Designing a nanobody against a bacterial FMN reductase-like protein

An exposed stretch of protein backbone offers hydrogen bonds, but water already satisfies them. When charged and greasy side chains lie nearby, a binder has to replace that water while suiting both kinds of neighbour. That is the problem at this site on a bacterial NADPH-dependent FMN reductase-like domain-containing protein, where helices flank a strand.

Target sequence: MIVLGINGSPRHQGNSSFLMSLFMEEMKKKGHETEVLSAVRLKINPCIGCGHCETKGVCIFDDDFTRIFLPAVIKADILVLSSPVYFYAFPAALKALIDRIQVLWSRKYRLELNEFKGRSRKGVLLAVGATRGKDLFDGLKLTARYFFDAACISYAGDLCYRGIDEKGELEKHPSVHEDVKHLVEDLIQ

Starting nanobody: EVQLVESGGGVVQPGRSLRLSCAASGFKLLLYYMHWVRQAPGKGLEWIGNIFSPANIRYNPSLKSLVTISRDDSTNTLYLQMNSLRAEDTAIYYCARSESYGRSYGFDYWGKGTLVTVSS

Predicted structure:
């Protein structure tokens, strides 16, 4: 299978990036092809709400979303988002990519294209939050559900860690390696 | 305020089927892993299974052929369908919530349970 990871962290080597690396290593051990794109490295325009994709099925912008991100998403059998929690939401760079998936939403719901017929595609959220606030991940989870749905991807699981703040803290977590291993095993069955 | 309320328990004859419900309030079921757990008299807790989404439903291997977990997101209700009930299925059945896949961090909210008695 083709496994695409989208790293939403603006920080180099943060805890959510570590969590992605564990997930991708397990996928590689199972013989799957992996690729990771970093949201902050993609040069894109935010969605401007113009409605062009709702009638044409393509975005007006010819940028890294159109040239790199969207083709990678379309090709993927498993799509993984990794992200810290910023203000109960995804960081801005990742959210800008998420907003641009309106093009696939439009293909699915306005144009009623069946471009993913016969393909089983699964989505996973990997999230890390620094605090222990009530409902810390609810905004990310709800956003991820609509993002995956727009891309014709079944939201198949998530793995979330609260109270993880310091660089390297997740590496010391007593069960993260087993949690990731089991999630991957359940995902590919 | 998070609440989980199980219902549908009672006395049922061996070989019959029973459907339990878990009504959730104060949160949306679709954002969490929802679990069924049971405790037979004098025994420890036994995990039955969980649901994250229609694409991710997991069962205890020893119970997999006997149970089906589902949910209705419009009514925020979790279900457990049990078939071909036996005396050993007599237990208090609980629904429980976990925030994440990880099994080691336990459940943050539990229902009060509903008693199922399988008796001739």
């Amino acid at each position: 299978m083709i496994v695409l990871g989208i790293n939403g962290s603006p920080r180099h080597q943060g805890n959510s990036s570590f969590l992605m690396s564990l997930f991708m290593e397990e996928m590689k051990k199972k013989g799957h092809e992996t690729e990771v794109l970093s949201a902050v490295r993609l040069k894109i325009n935010p969605c401007i709400g113009c409605g062009h994709c709702e009638t044409k099925g393509v975005c007006i912008f010819d940028d890294d979303f159109t040239r790199i991100f969207l083709p990678a998403v379309i090709k993927a059998d498993i799509l993984v988002l990794s992200s810290p929690v910023y203000f109960y939401a995804f960081p801005a760079a990742l959210k800008a990519l998420i907003d641009r998936i309106q093009v696939l939403w439009s293909r699915k719901y306005r144009l009623e294209l069946n471009e993913f017929k016969g393909r089983s595609r699964k989505g996973v959220l990997l999230a890390v939050g620094a605090t222990r606030g009530k409902d810390l991940f609810d905004g990310l989870k709800l956003t991820a559900r609509y993002f995956f749905d727009a891309a014709c991807i079944s939201y198949a699981g998530d793995l979330c860690y609260r109270g993880i703040d310091e660089k390297g803290e997740l590496e010391k977590h007593p069960s993260v390696h087993e949690d990731v291993k089991h999630l991957v095993e359940d995902l590919i069955q | 305020e998070v609440q989980l309320v199980e219902s549908g328990g009672g006395v049922v004859q061996p070989g019959r089927s029973l459907r339990l419900s878990c009504a959730a309030s104060g949160f949306k079921l679709l954002l969490y892993y929802m679990h069924w757990v049971r405790q037979a008299p004098g025994k420890g807790l036994e995990w039955i299974g969980n649901i994250f989404s229609p694409a991710n439903i997991r069962y205890n291997p020893s119970l997999k052929s006997l149970v089906t977990i589902s949910r209705d997101d419009s009514t925020n209700t979790l279900y457990l369908q049990m078939n071909s009930l036996r005396a050993e299925d007599t237990a208090i059945y609980y629904c429980a919530r976990s925030e994440s896949y990880g099994r080691s961090y336990g459940f943050d909210y539990w229902g009060k349970g509903t008693l199922v008695t399988v008796s001739s």

Residues are numbered sequentially along each chain, without an antibody numbering scheme, and mutations are always in the binder. All structures and outcomes here are computational predictions of the interface, not measurements.

What does A55V do in CDR2? Result: predicted binding is improved. Alanine touches only target A156, while valine also reaches S154, so its extra carbons probably cover this loop more fully. A55V is carried forward.

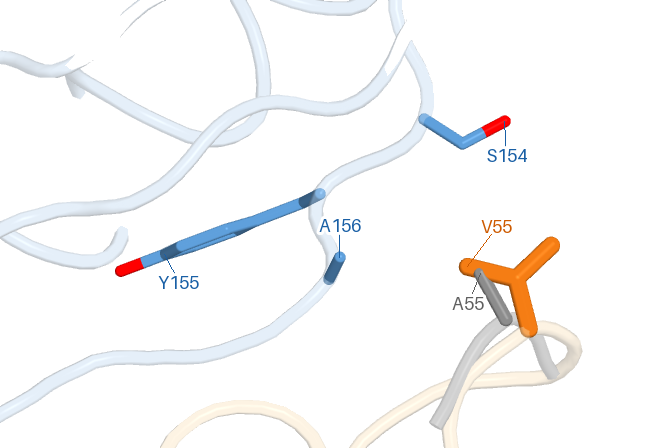
A55V beside target S154, Y155 and A156, with the old side chain in gray, the new one in orange and target residues in blue. Here and below, any dashes link polar atoms that lie close in one sampled model; some don't hold up in repeat predictions, and the text doesn't count them.

How does Y33W/F52N/R58F/Y101D fare? Result: predicted affinity falls sharply. The original residues contact the target's strand around D158 and its helix around D186. The mutant cannot be placed reliably, so the cause is uncertain, though putting an aspartate near those two acids may contribute.

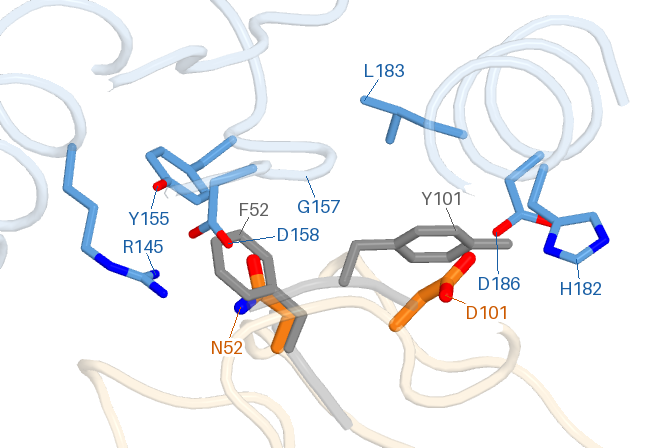
Y101D and F52N, with target Y155, D158, H182 and D186.

What about K28E/L30M/R58Q/Y101W? Result: it scores far below the best design so far. Binder Y101 makes a backbone-to-backbone hydrogen bond with target D158 and lies against H182, L183 and D186, whereas tryptophan touches only D179 and H182. The salt bridge from binder R58 to target D186 also disappears, as does position 30's backbone bond to target R145. Any of these losses could matter.

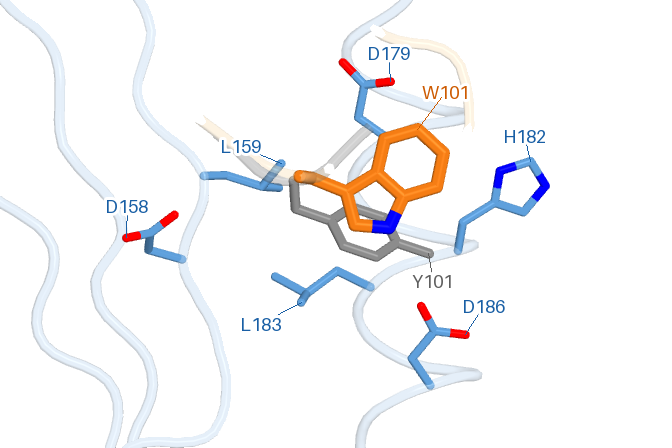
Y101W among target D158, D179, H182, L183 and D186.

Does R58Y/G102N change things? Result: the pair is expected to hurt. Tyrosine bonds to the backbone of target D186 but cannot pair with its charge. In CDR3, N102 meets target Y161, and other contacts shift both ways. The lost salt bridge is a plausible cost.

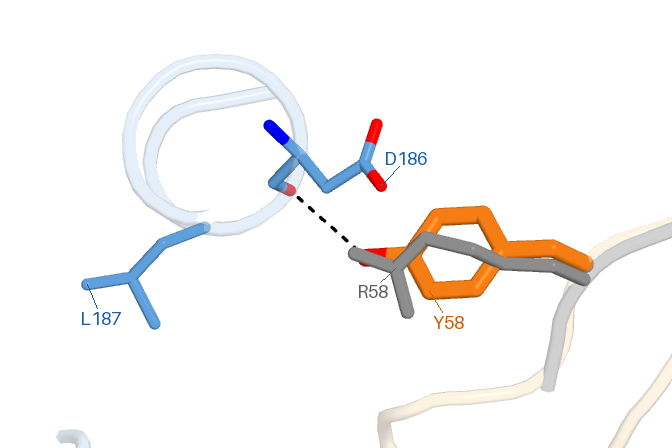
R58Y next to target D186 and L187.

What happens with Y32V/Y33G in CDR1? Result: the design is predicted to bind much more weakly. The tyrosines hydrogen-bond to target D138 and the backbone of D158, respectively. Neither replacement has a side chain that can do this, which may be why no dependable binding arrangement emerges.

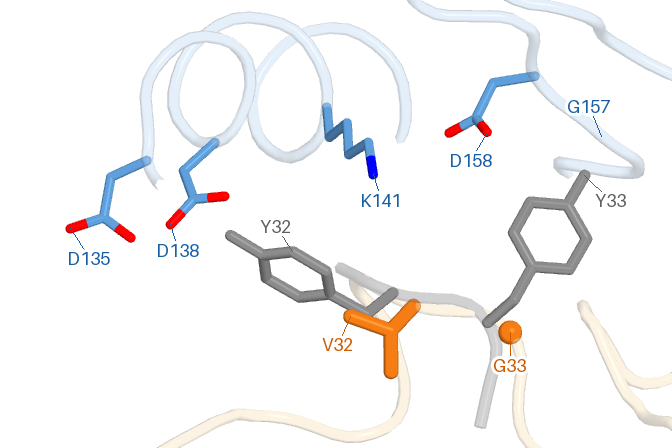
Y32V and Y33G, with target D138, K141 and D158.

How does CDR3 respond to S100G/R103P? Result: predicted binding is greatly reduced. Serine rests against target C160 and bonds to its backbone, while glycine makes no lasting contact. Proline meets target E178, but binder L30, Y32 and E99 each lose a contact. Both mutations alter backbone flexibility, so the loop may sit differently.

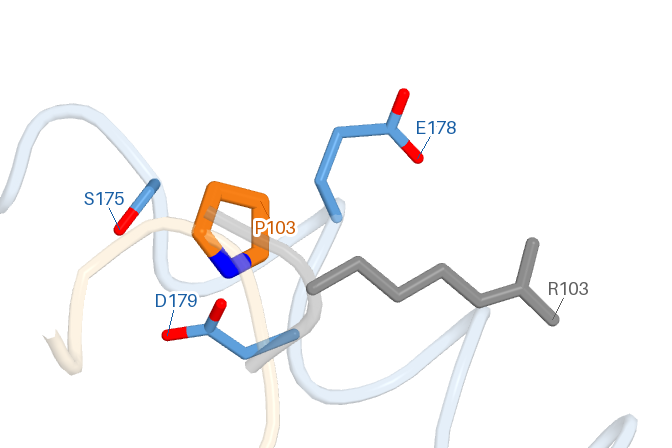
R103P near target S175, E178 and D179, with the old binder overlaid on the new pose.

What does R58Y do alone? Result: predicted affinity drops steeply. Tyrosine still touches target D186, but the salt bridge is gone, and binder V55 loses contact with target S154. This points to the arginine's charge as valuable. The milder loss with R58Y/G102N suggests that G102N partly compensates there.

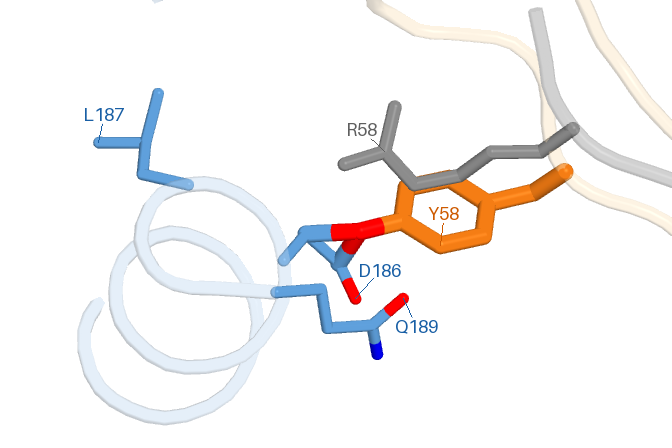
R58Y with target D186, L187 and Q189.

What comes of L30F/Y101F? Result: the design is predicted to bind more tightly. In CDR1, F30 stays against target R145 and also reaches L142. In CDR3, F101 gives up the tyrosine's hydrogen bonds to target H182 and D186, yet keeps its place on that helix and its backbone bond to D158.

Elsewhere, binder D73 gains a salt bridge with target R145, and binder N56 a hydrogen bond to target D186. Better nonpolar packing may explain the gain, though neither mutation can be credited separately. Both join A55V in the best design so far.

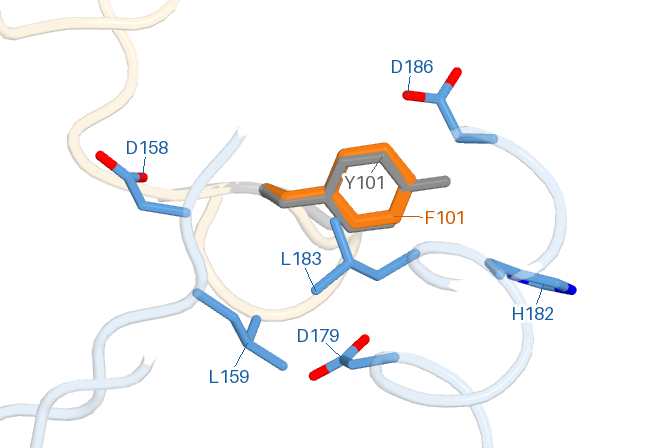
Y101F beside target D158, H182, L183 and D186.

How does F52M fare in CDR2? Result: predicted binding is essentially unchanged. Phenylalanine spans target Y155 through D158, while methionine touches only Y155 and G157, and binder S100 picks up target L159. A flexible nonpolar chain seems an adequate substitute for the ring, but the best design so far keeps F52.

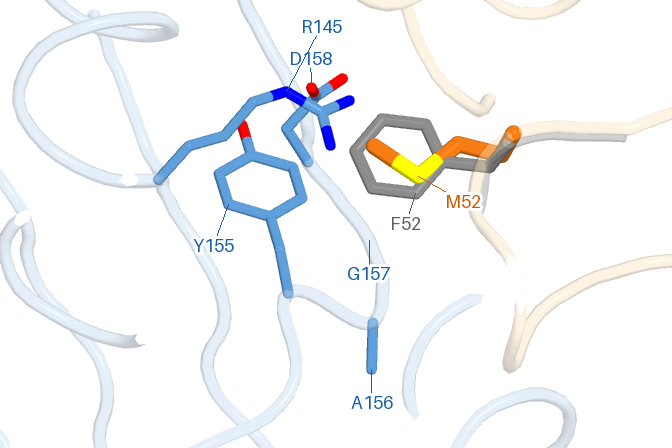
F52M alongside target Y155, A156, G157 and D158.

And N56S, in the same loop? Result: it scores about level with the best design so far. Serine keeps the hydrogen bond to the backbone of target A156 and loses the one to D186, which suggests that the latter adds little. This design is not adopted.

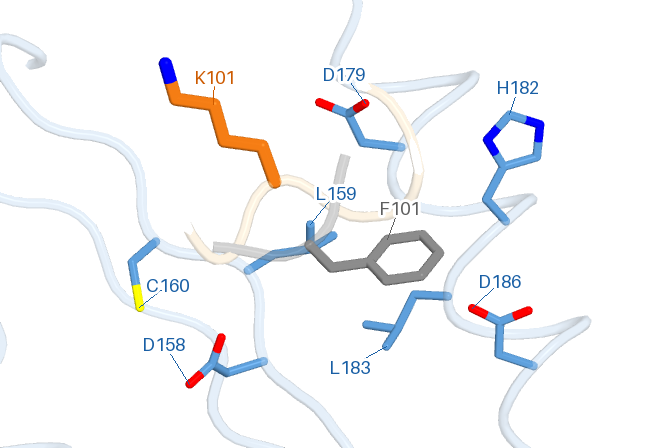
N56S near target A156, G157 and D186.

What is the effect of L31Q/F101K? Result: it is expected to hurt badly. Binder L31 nestles among target D138, K141 and L142, and binder F101 lies against target H182, L183 and D186. Polar replacements are probably costly to bury there, but the mutant's placement is too uncertain to show this.

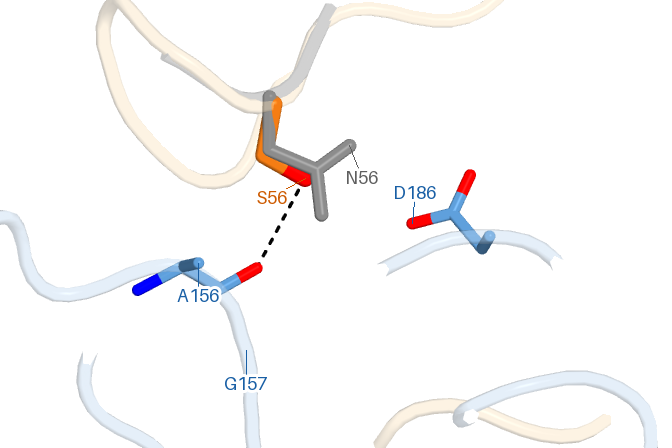
F101K with target D158, H182, L183 and D186.

What does F52M/V55I/N56S/S98A do? Result: predicted affinity rises. I55 touches target S154 and A156 just as valine does, M52 retains only target Y155, S56 merely grazes the surface, and position 98 makes no consistent contact before or after. Binder S100 gains contact with target D158 and L159, while binder D73 loses its salt bridge. These contacts do not clearly explain the gain, and all four mutations are carried forward together.

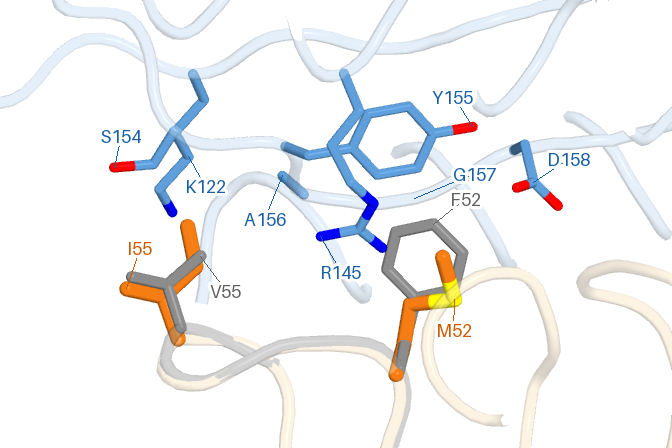
F52M and V55I, with target S154, Y155, A156 and D158.

How does S100G fare by itself? Result: it scores far below the best design so far. Serine lies along target D158, L159 and C160 and bonds to the backbone of C160. Glycine loses all of this, and new hydrogen bonds from binder S56 and Y105 apparently cannot make up for it. Extra loop flexibility may add to the cost.

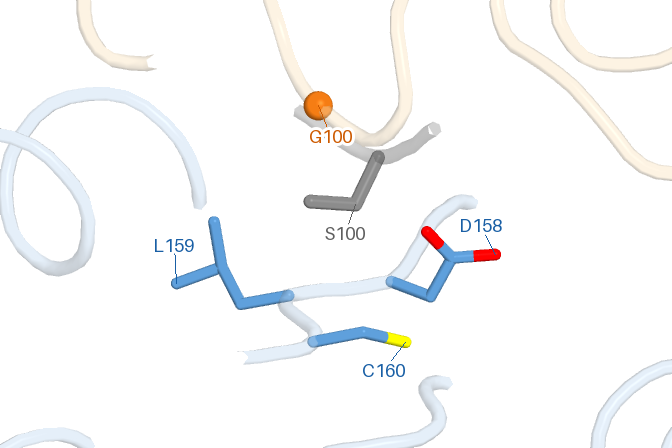
S100G beside target D158, L159 and C160.

What happens with F30D/Y33V/M52K/F101Y? Result: predicted binding is sharply reduced. Charges replace the nonpolar side chains at target L142 and Y155, and valine cannot make the tyrosine's bond to target D158. No reliable complex is predicted, so the blame cannot be divided, although earlier designs accommodate Y101.

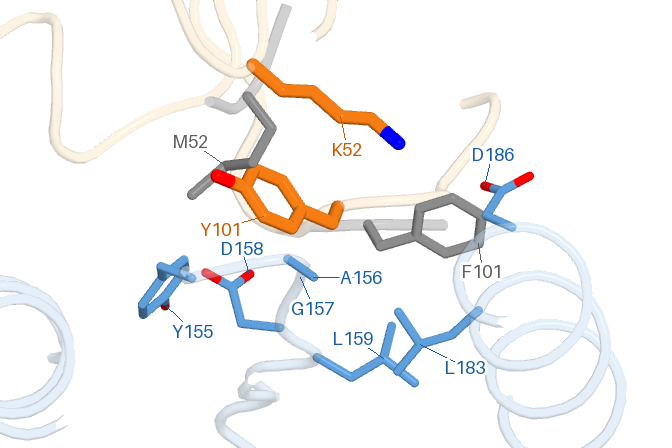
F101Y and M52K, with target Y155, D158, L183 and D186.

What does E99R do in CDR3? Result: the design is predicted to bind far more weakly. Glutamate forms a salt bridge with target R162 and touches F137, whereas arginine sets a positive charge beside R162. Repulsion is the likely cause, and the neighbouring binder residue S100 also loses its packing along the strand.

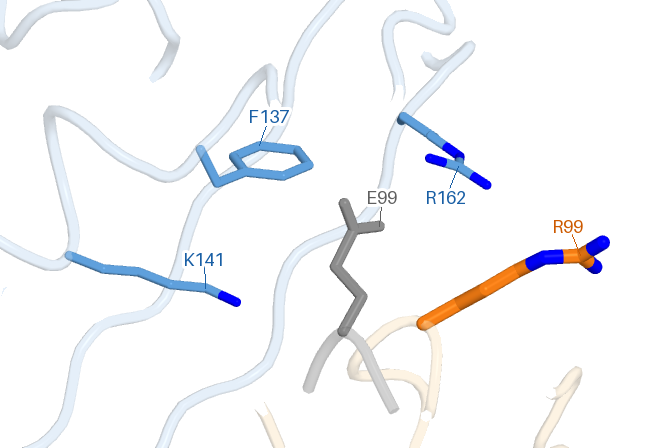
E99R near target F137, K141 and R162.

The best design overall is L30F/F52M/A55V/N56S/S98A/Y101F. Its interface is modelled with confidence, and its predicted binding is far better than that of the starting nanobody.

Final sequence: EVQLVESGGGVVQPGRSLRLSCAASGFKLFLYYMHWVRQAPGKGLEWIGNIMSPISIRYNPSLKSLVTISRDDSTNTLYLQMNSLRAEDTAIYYCARAESFGRSYGFDYWGKGTLVTVSS

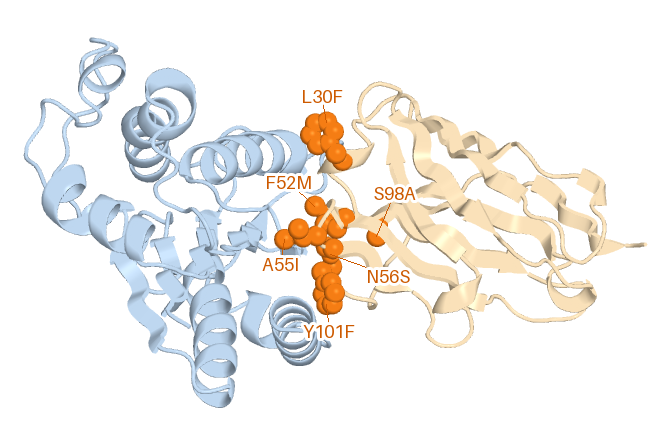
The final complex, with the target in pale blue, the binder in pale orange and side chains that differ from the start as orange spheres.

The predictions favor a binder that follows the target's exposed backbone with hydrogen bonds: binder S53 to target Y155, binder Y33 and the F101 backbone to target D158, and binder S100 to target C160. They also favor complementary charges, with binder R58 facing target D186 and binder E99 facing target R162. Single mutations give the clearest support for keeping arginine at 58, glutamate at 99 and serine at 100.

Around these anchors, the predictions favor nonpolar binder side chains: phenylalanine at 30 and 101, leucine at 31, valine or isoleucine at 55, and phenylalanine or methionine at 52. Position 56 accepts asparagine or serine. They argue against removing the charge at 58, reversing it at 99 or placing glycine at 100. With less certainty, since those mutations come in groups, they also disfavor removing the CDR1 tyrosines, using tryptophan at 101, or putting charged or strongly polar residues at the nonpolar positions.